# A helical minibinder against a LuxR family regulator

The target is a LuxR family transcriptional regulator from a Verrucomicrobiota bacterium, possibly a single domain of it: MKRITVLLVDDNRAMREGFRKLLELEDDLEVVGEADNGLQAIEIVKEIHPAVVLMDVAMPLLNGLHATRRILEVVPGTRVLMLSTIGDDGYVGRASAYGAMGDLLKQTCAGTMCDAIREVQKLAPAFDRTIRPAG

The starting binder has 65 residues: PESSSDELQFVLIILEQTLRRLEKKLEKFESQPSDKPDRYHKLKELRKSLSEKLKMLKSIIRSNN

Structure prediction before any mutation:
Amino acid sequence: MKRITVLLVDDNRAMREGFRKLLELEDDLEVVGEADNGLQAIEIVKEIHPAVVLMDVAMPLLNGLHATRRILEVVPGTRVLMLSTIGDDGYVGRASAYGAMGDLLKQTCAGTMCDAIREVQKLAPAFDRTIRPAG
Amino acid sequence: PESSSDELQFVLIILEQTLRRLEKKLEKFESQPSDKPDRYHKLKELRKSLSEKLKMLKSIIRSNN
């Protein structure tokens, strides 16, 4: 039984605990690590090669956008979903430019997070090689 | 601040939705016998933990407001 491995990256411990509990409801998902900043996230990804990273946008030291770029440079097979809040309107466009497969709103993501993880696991890494902007 | 009132509200929302999904899963286990009794037990323990965490967070949020 192969589980989709997930790394949680958010500088708020209570938020990470909430996401962990949500993901642990699912038999096919496994949280294999946590990070509280982008630099730590890069190091953990290099060691454990998670299938999916849930990446908070606004973090100290190294924000989620730059962390995403760095992670994909060192482990191109991993997939990144950004986590944002209402009021981060510009991040969606920037997240895609940094290689994120999509983004979730923290306020509403509990109903869609597990399915989003499953969807991006199916697509990457073929997504970045075969899906080019037609424009 | 390490945990703002807004961030605590987001955690509350996530945990409440998690508890609702958990209750649906437990309802399915109880209506459809399964060969995963350890999983069922783990989910019941998680329900107790989530309920206590929600109660604590609601108290903290009221104290901060």

The site runs along a target helix, from hydrophobic Met15 and Phe19 past Gly18 and Lys21 to Leu22 and Leu25, followed by acidic Glu26 and Asp27. Loop residues including Gln107 and Ala110 flank it. The binder lays its first helix along this surface, with its second alongside.

All structures and outcomes here are computed by a model, not measured. Each trial is compared with the baseline, the best design up to that point.

## Trial 1: L15H/K53H

Binder Leu15 rests on target Gly18, while binder Lys53 forms a salt bridge with target Glu17. The change is predicted to be helpful and becomes the baseline. His15 only grazes the target, but His53 hydrogen-bonds to target Lys21, which also gains contact with binder Thr18. Either substitution could be responsible.

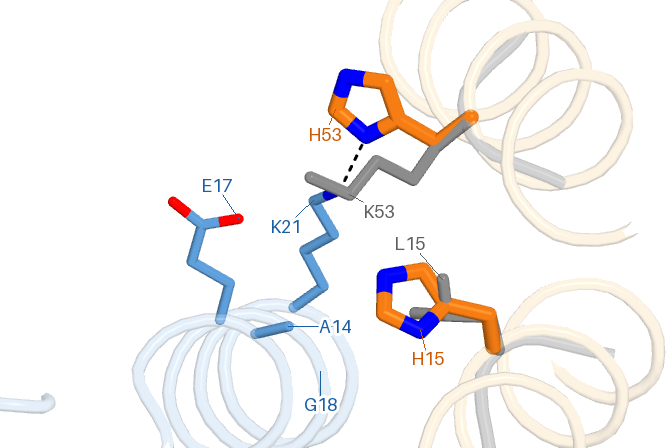
L15H/K53H near target Glu17, Gly18 and Lys21, with old side chains gray, new ones orange and target residues blue. In every panel, a dashed line is a polar contact in that particular model; the description keeps to bonds found in a majority of the models.

## Trial 2: K36R/R39L

Binder Lys36 pairs with target Asp27, and binder Arg39 hydrogen-bonds to the backbone of target Glu24 and Leu25. This variant is less likely to bind, by the model, and is dropped. No reliable pose emerges. Arginine preserves the charge at 36, so suspicion falls on Leu39, whose side chain cannot donate hydrogen bonds.

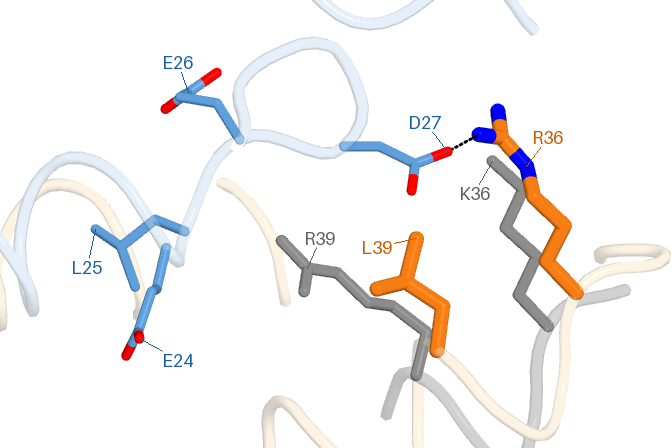
K36R/R39L beside target Glu24, Leu25, Glu26 and Asp27.

## Trial 3: E23N/S49D

Neither Glu23 nor Ser49 of the binder touches the target consistently. The pair is predicted to be harmless, and the baseline stays. Asp49 forms a salt bridge with target Lys21, perhaps too exposed to water to add much.

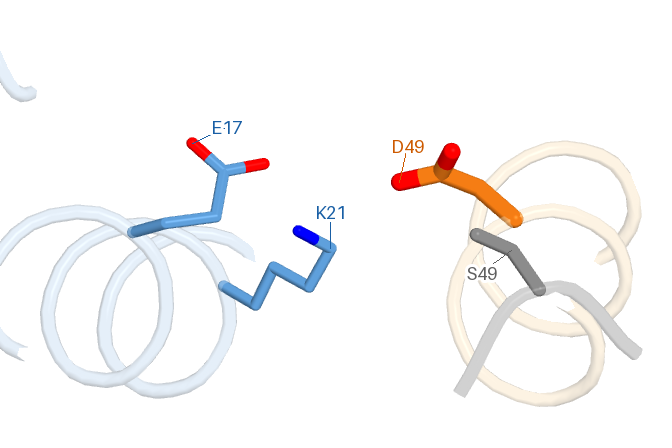
S49D near target Glu17 and Lys21.

## Trial 4: Q17N/L22A/L46I/S49D

Binder Gln17 touches target Ala110, and binder Leu22 lies against target Leu25. The binder's Leu46 brushes target Lys21 and Leu25, while its Ser49 has no steady partner. The set is predicted to be advantageous and is kept. Asn17 and Ala22 retain their partners, Asp49 grazes target Lys21, and Ile46 settles against target Glu24 and Leu25. Trimming position 22 may let the second helix sit closer.

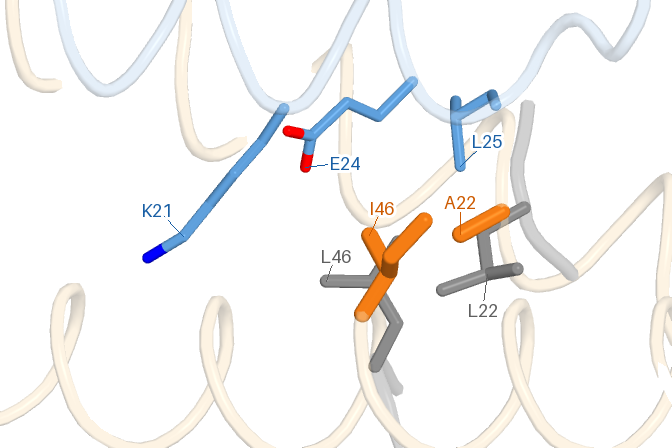
L22A/L46I around target Lys21, Glu24 and Leu25.

## Trial 5: F10Y/H15D/R21I/A22K

Binder Phe10 contacts target Thr85 and Gln107, and binder Ala22 contacts target Leu25. The binder's His15 and Arg21 touch only lightly, near target Gly18 and Leu22 respectively. The model finds the variant far less likely to bind, and it is discarded. Without a dependable pose the cause is uncertain, though new charges at 15 and 22 may suit their largely nonpolar surroundings poorly.

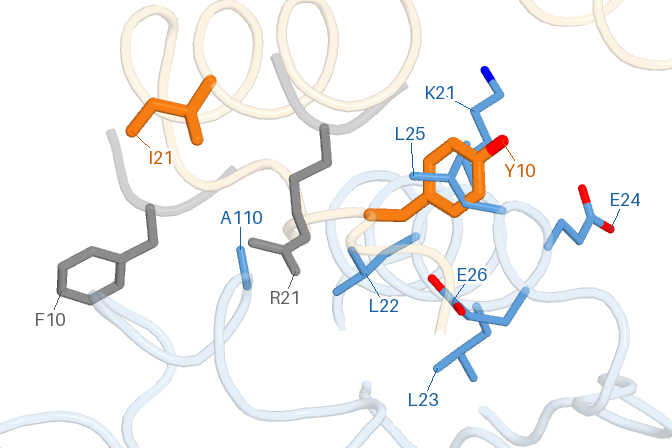
F10Y/R21I laid onto the baseline's pose, near target Leu22, Leu25, Glu26 and Ala110.

## Trial 6: F10T/I14V/R21Y

Binder Phe10 lies on target Thr85 and Gln107, and binder Ile14 on target Gly18 and Phe19. Binder Arg21 skims target Leu22, Leu25, Ala110 and Gly111. Predicted to be helpful, these substitutions carry forward. Thr10 and Val14 both reach target Met15 and Lys106, and binder Asn17 bonds to the backbone of target Gln107. Tyr21 covers the patch that arginine skimmed and hydrogen-bonds to target Glu26. A ring with a polar tip plausibly suits this hydrophobic surface with an acidic rim.

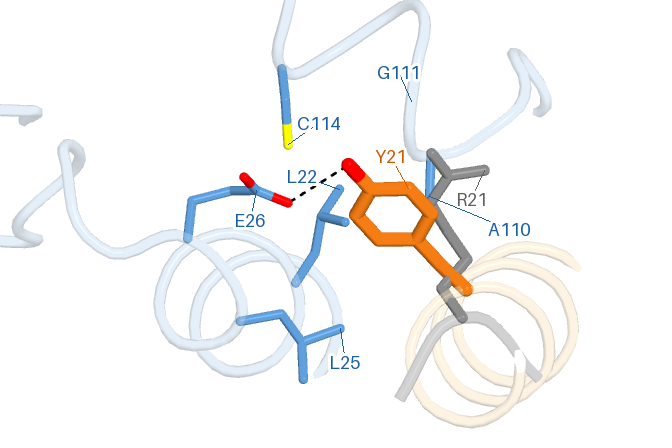
R21Y among target Leu22, Leu25, Glu26, Ala110 and Gly111.

## Trial 7: Y21H/R39E

Binder Tyr21 bonds to target Glu26, while binder Arg39 engages target Asp27 and the Leu25 backbone. The change is predicted to be harmful and is rejected. His21 keeps the hydrogen bond but covers less surface. Glu39 puts a negative charge beside target Asp27, probably turning attraction into repulsion.

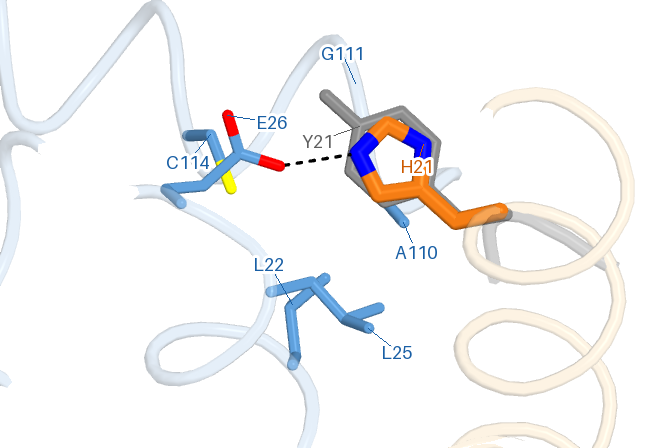
Y21H among target Leu22, Leu25, Glu26 and Ala110.

## Trial 8: T18V/L43N

Binder Thr18 contacts target Lys21 and Leu22, and binder Leu43 contacts target Leu25. This variant is more likely to bind, by the model, and takes over as baseline. Val18 offers target Leu22 a fully nonpolar side chain of similar size. Asn43 still touches target Leu25 and adds a hydrogen bond to its backbone. Both features may contribute.

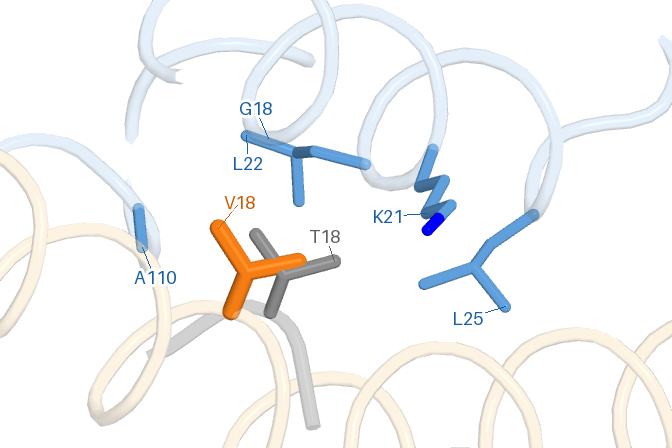
T18V near target Gly18, Lys21, Leu22 and Leu25.

## Trial 9: V14I/A22V/N43D/I46V

Binder Val14 sits against target Met15, Phe19 and Lys106. The binder's Ala22, Asn43 and Ile46 surround target Leu25, with Ile46 also reaching target Lys21 and Glu24. The combination is predicted to be damaging and is set aside. Ile14 adds contact with target Gly18 and Val22 keeps its partner, but Asp43 loses the backbone bond and Val46 retains only target Leu25. A looser hold by the second helix could explain the result.

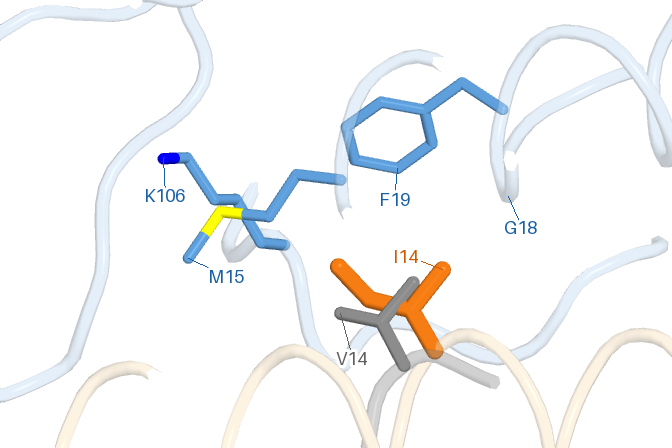
V14I beside target Met15, Gly18, Phe19 and Lys106.

## Trial 10: V14I/V18A/K25R

The binder's Val14 and Val18 cover target Met15, Phe19 and Leu22, while its Lys25 pairs with target Glu26. The model rates this variant less likely to bind, so the baseline holds. Arg25 preserves the salt bridge, but Ala18 offers less hydrophobic surface. As in the previous trial with Ile14, binder Glu7 loses its bond to target Asn12, suggesting that extra bulk shifts the helix.

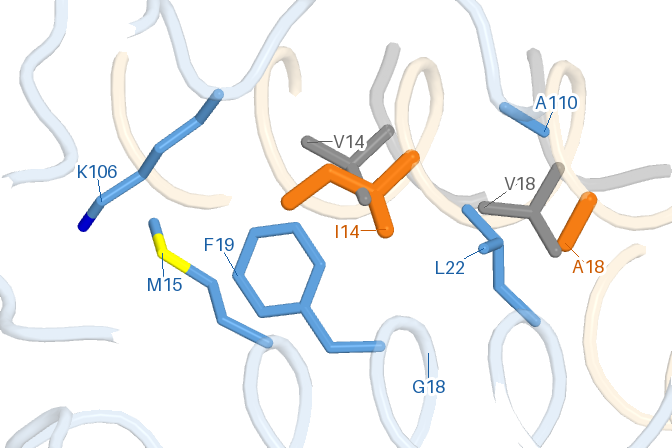
V14I/V18A near target Met15, Gly18, Phe19 and Leu22.

## Trial 11: N43D/L50Q

Binder Asn43 bonds to the backbone of target Leu25, and binder Leu50 leans on target Lys21. The pair is predicted to be harmful and is not kept. Gln50 maintains its contact, but Asp43 loses the bond, presumably because a carboxylate has no hydrogen to donate to a backbone carbonyl.

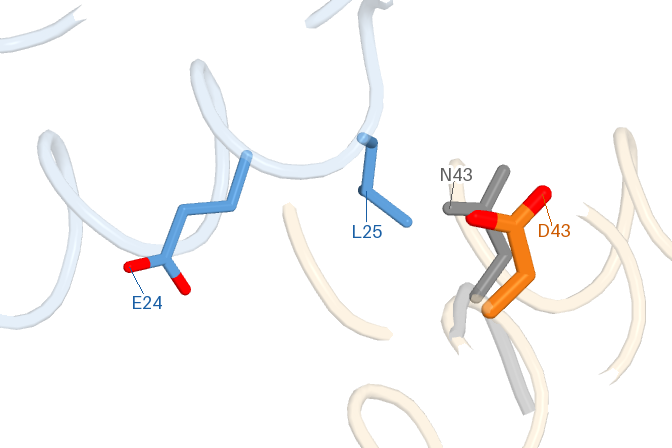
N43D beside target Glu24 and Leu25.

## Trial 12: K36E/N43D/D49R

The binder's Lys36 pairs with target Asp27, its Asn43 bonds to target Leu25, and its Asp49 grazes target Lys21. These substitutions are predicted to be damaging, leaving the baseline in place. Glu36 gives up the salt bridge, Asp43 again lacks the backbone bond, and Arg49 brings positive charge near target Lys21. Each could carry a cost.

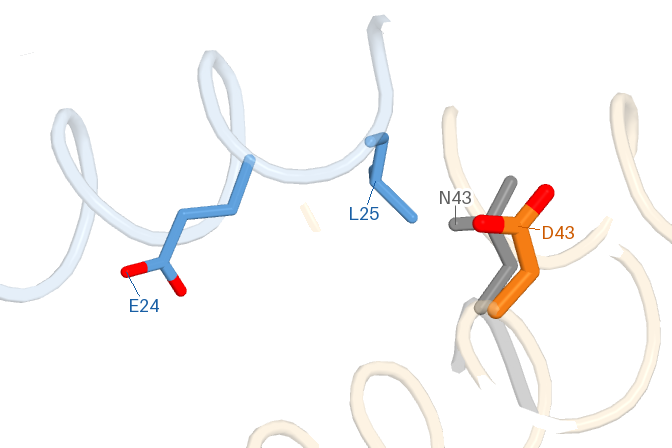
N43D next to target Glu24 and Leu25.

## Trial 13: V18T/A22D/I46L/D49N

Binder Val18 touches target Leu22, the binder's Ala22 and Ile46 flank target Leu25, and binder Asp49 brushes target Lys21. The set is predicted to be very harmful and is abandoned. Asp22 presses a charge against target Leu25, and the binder's Arg39 and Asn43 lose backbone bonds. Threonine at 18 and leucine at 46 both appeared in earlier baselines, making Asp22 the leading suspect.

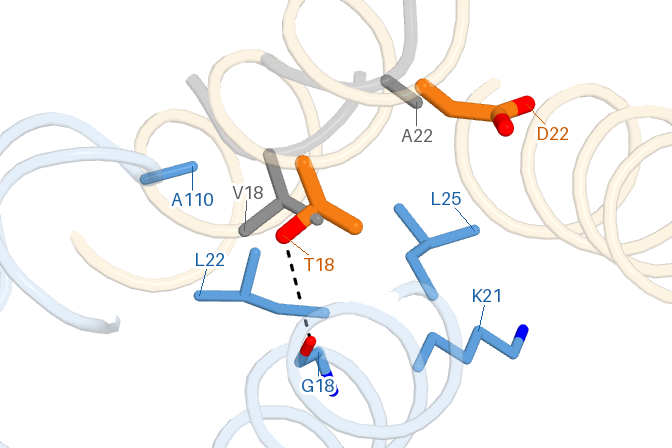
V18T/A22D near target Gly18, Lys21, Leu22 and Leu25.

## Trial 14: S4E/D49E

Binder Ser4 has no stable target contact, and binder Asp49 just reaches target Lys21. The change is predicted to be tolerated, without displacing the baseline. The longer Glu49 makes a salt bridge with that lysine, which again seems to bring little benefit.

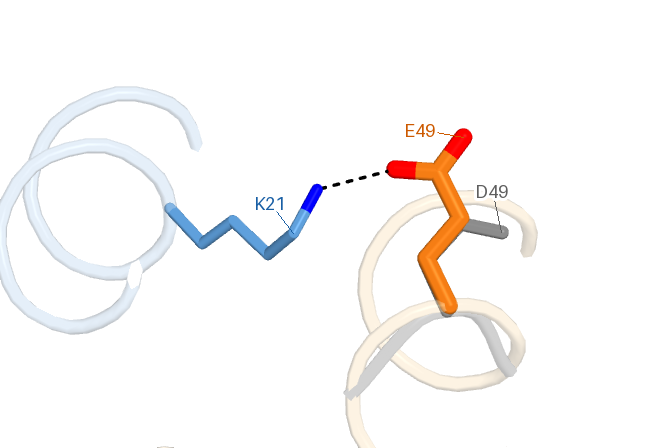
D49E beside target Lys21.

## Trial 15: E23N/L54I/M56E/N65Q

None of the binder's Glu23, Leu54, Met56 or Asn65 contacts the target steadily. The variant is more likely to bind, by the model, and is adopted. The new residues also stay clear of the target, although binder Tyr21 regains packing against target Glu26. The contacts do not readily explain the gain.

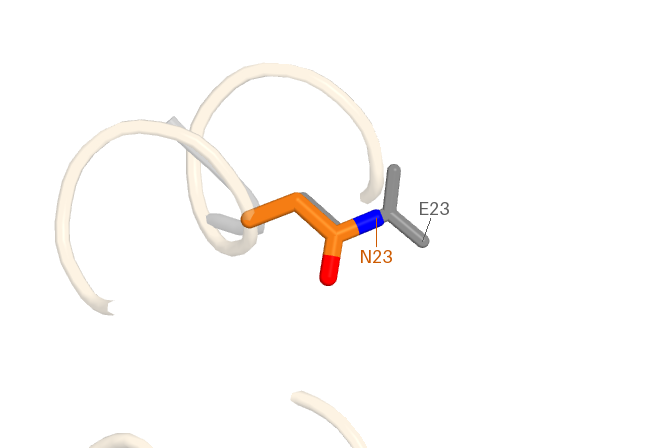
E23N, with no target residue close enough to draw.

## Trial 16: E7Q/V18S/A22Y/R39F

Binder Glu7 bonds to target Asn12, close to target Asp11. The binder's Val18, Ala22 and Arg39 engage target Leu22, Leu25 and Asp27, respectively. The substitutions are predicted to be severely damaging and are dropped. The model cannot place the binder with confidence. Polar Ser18, bulky Tyr22 and uncharged Phe39 are all plausible causes.

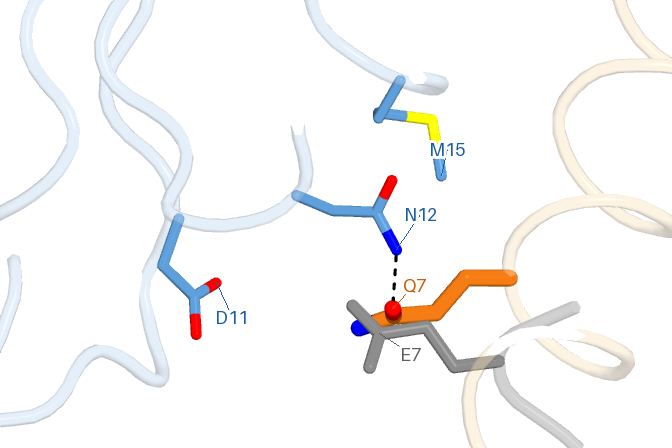
E7Q near target Asp11, Asn12 and Met15.

## Trial 17: I46K/L50R

The binder's Ile46 and Leu50 both lie against target Lys21, and Ile46 also meets target Glu24 and Leu25. This pair is much less likely to bind, by the model, and is rejected. Lys46 loses steady contact, Arg50 only grazes target Leu25, and the backbone bonds from binder Arg39 and Asn43 disappear. Positive charges probably make poor replacements for hydrophobic packing beside a lysine.

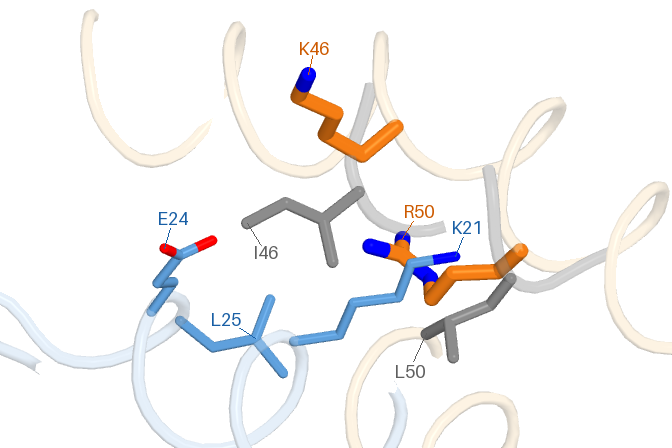
I46K/L50R near target Lys21, Glu24 and Leu25.

## Trial 18: V14I/V18F/R39Y/N43Y

The binder's Val14 and Val18 cover target Met15, Phe19 and Leu22, while its Arg39 and Asn43 bond to the target backbone at Glu24 and Leu25. The set is predicted to be strongly harmful and is not retained. Phe18 touches more of the target and Tyr43 bonds to target Asp27, yet the backbone bonds and the salt bridge from position 39 vanish. Binder Thr10 and Ile13 also lose target Gln107, suggesting that the larger side chains pry the helix away.

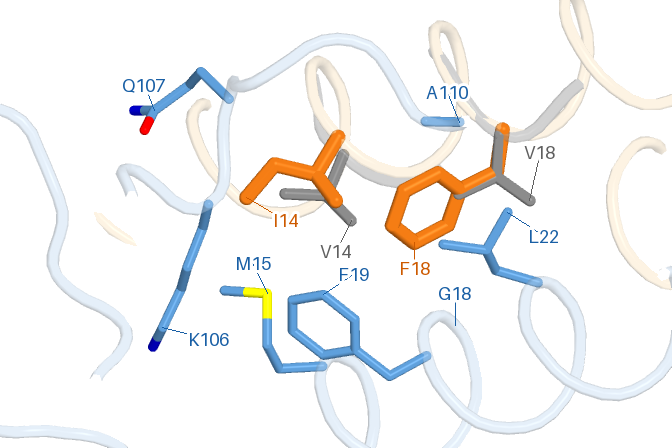
V14I/V18F among target Met15, Phe19, Leu22, Gln107 and Ala110.

## The resulting design

The best design comes from trial 15. It has a confidently modelled interface and is predicted to be far more likely to bind than the starting sequence: PESSSDELQTVLIVHENVLRYANKKLEKFESQPSDKPDRYHKNKEIRKDLSEHIKELKSIIRSNQ

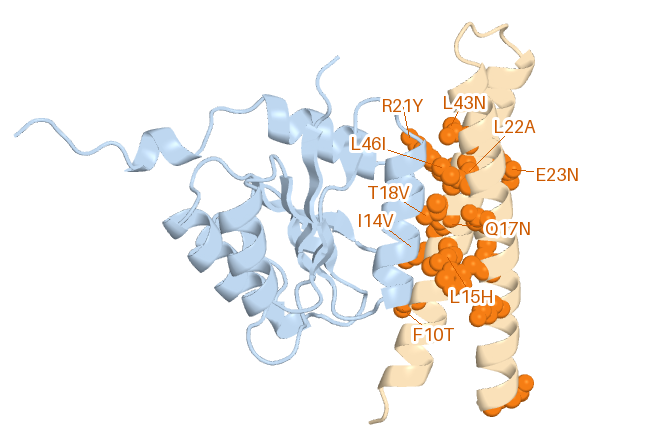
The whole final complex, with the target pale blue, the binder pale orange and side chains that differ from the start as orange spheres.

## What this target wants

Because substitutions came in groups, preferences at single positions remain inferences. On the binder's first helix, the predictions favor compact side chains: threonine at 10 and valine at 11, 14 and 18, over the target's Met15, Phe19 and Leu22 surface, with alanine at 22 against target Leu25. Tyrosine at binder position 21 combines hydrophobic packing with a hydrogen bond to target Glu26, which also pairs with binder Lys25. Binder Asn17 bonds to the backbone of target Gln107.

On the second helix, the predictions favor Arg39 and Asn43 as hydrogen-bond donors to the target backbone at Glu24 and Leu25, with the arginine also matching target Asp27. Binder Ile46 and Leu50 supply hydrophobic packing around target Lys21.

The model disfavors variants that enlarge binder positions 14 or 18 beyond valine, put charge at 22, place positive residues at 46 and 50, or replace Arg39 or Asn43. A salt bridge from position 49 brings no clear predicted gain.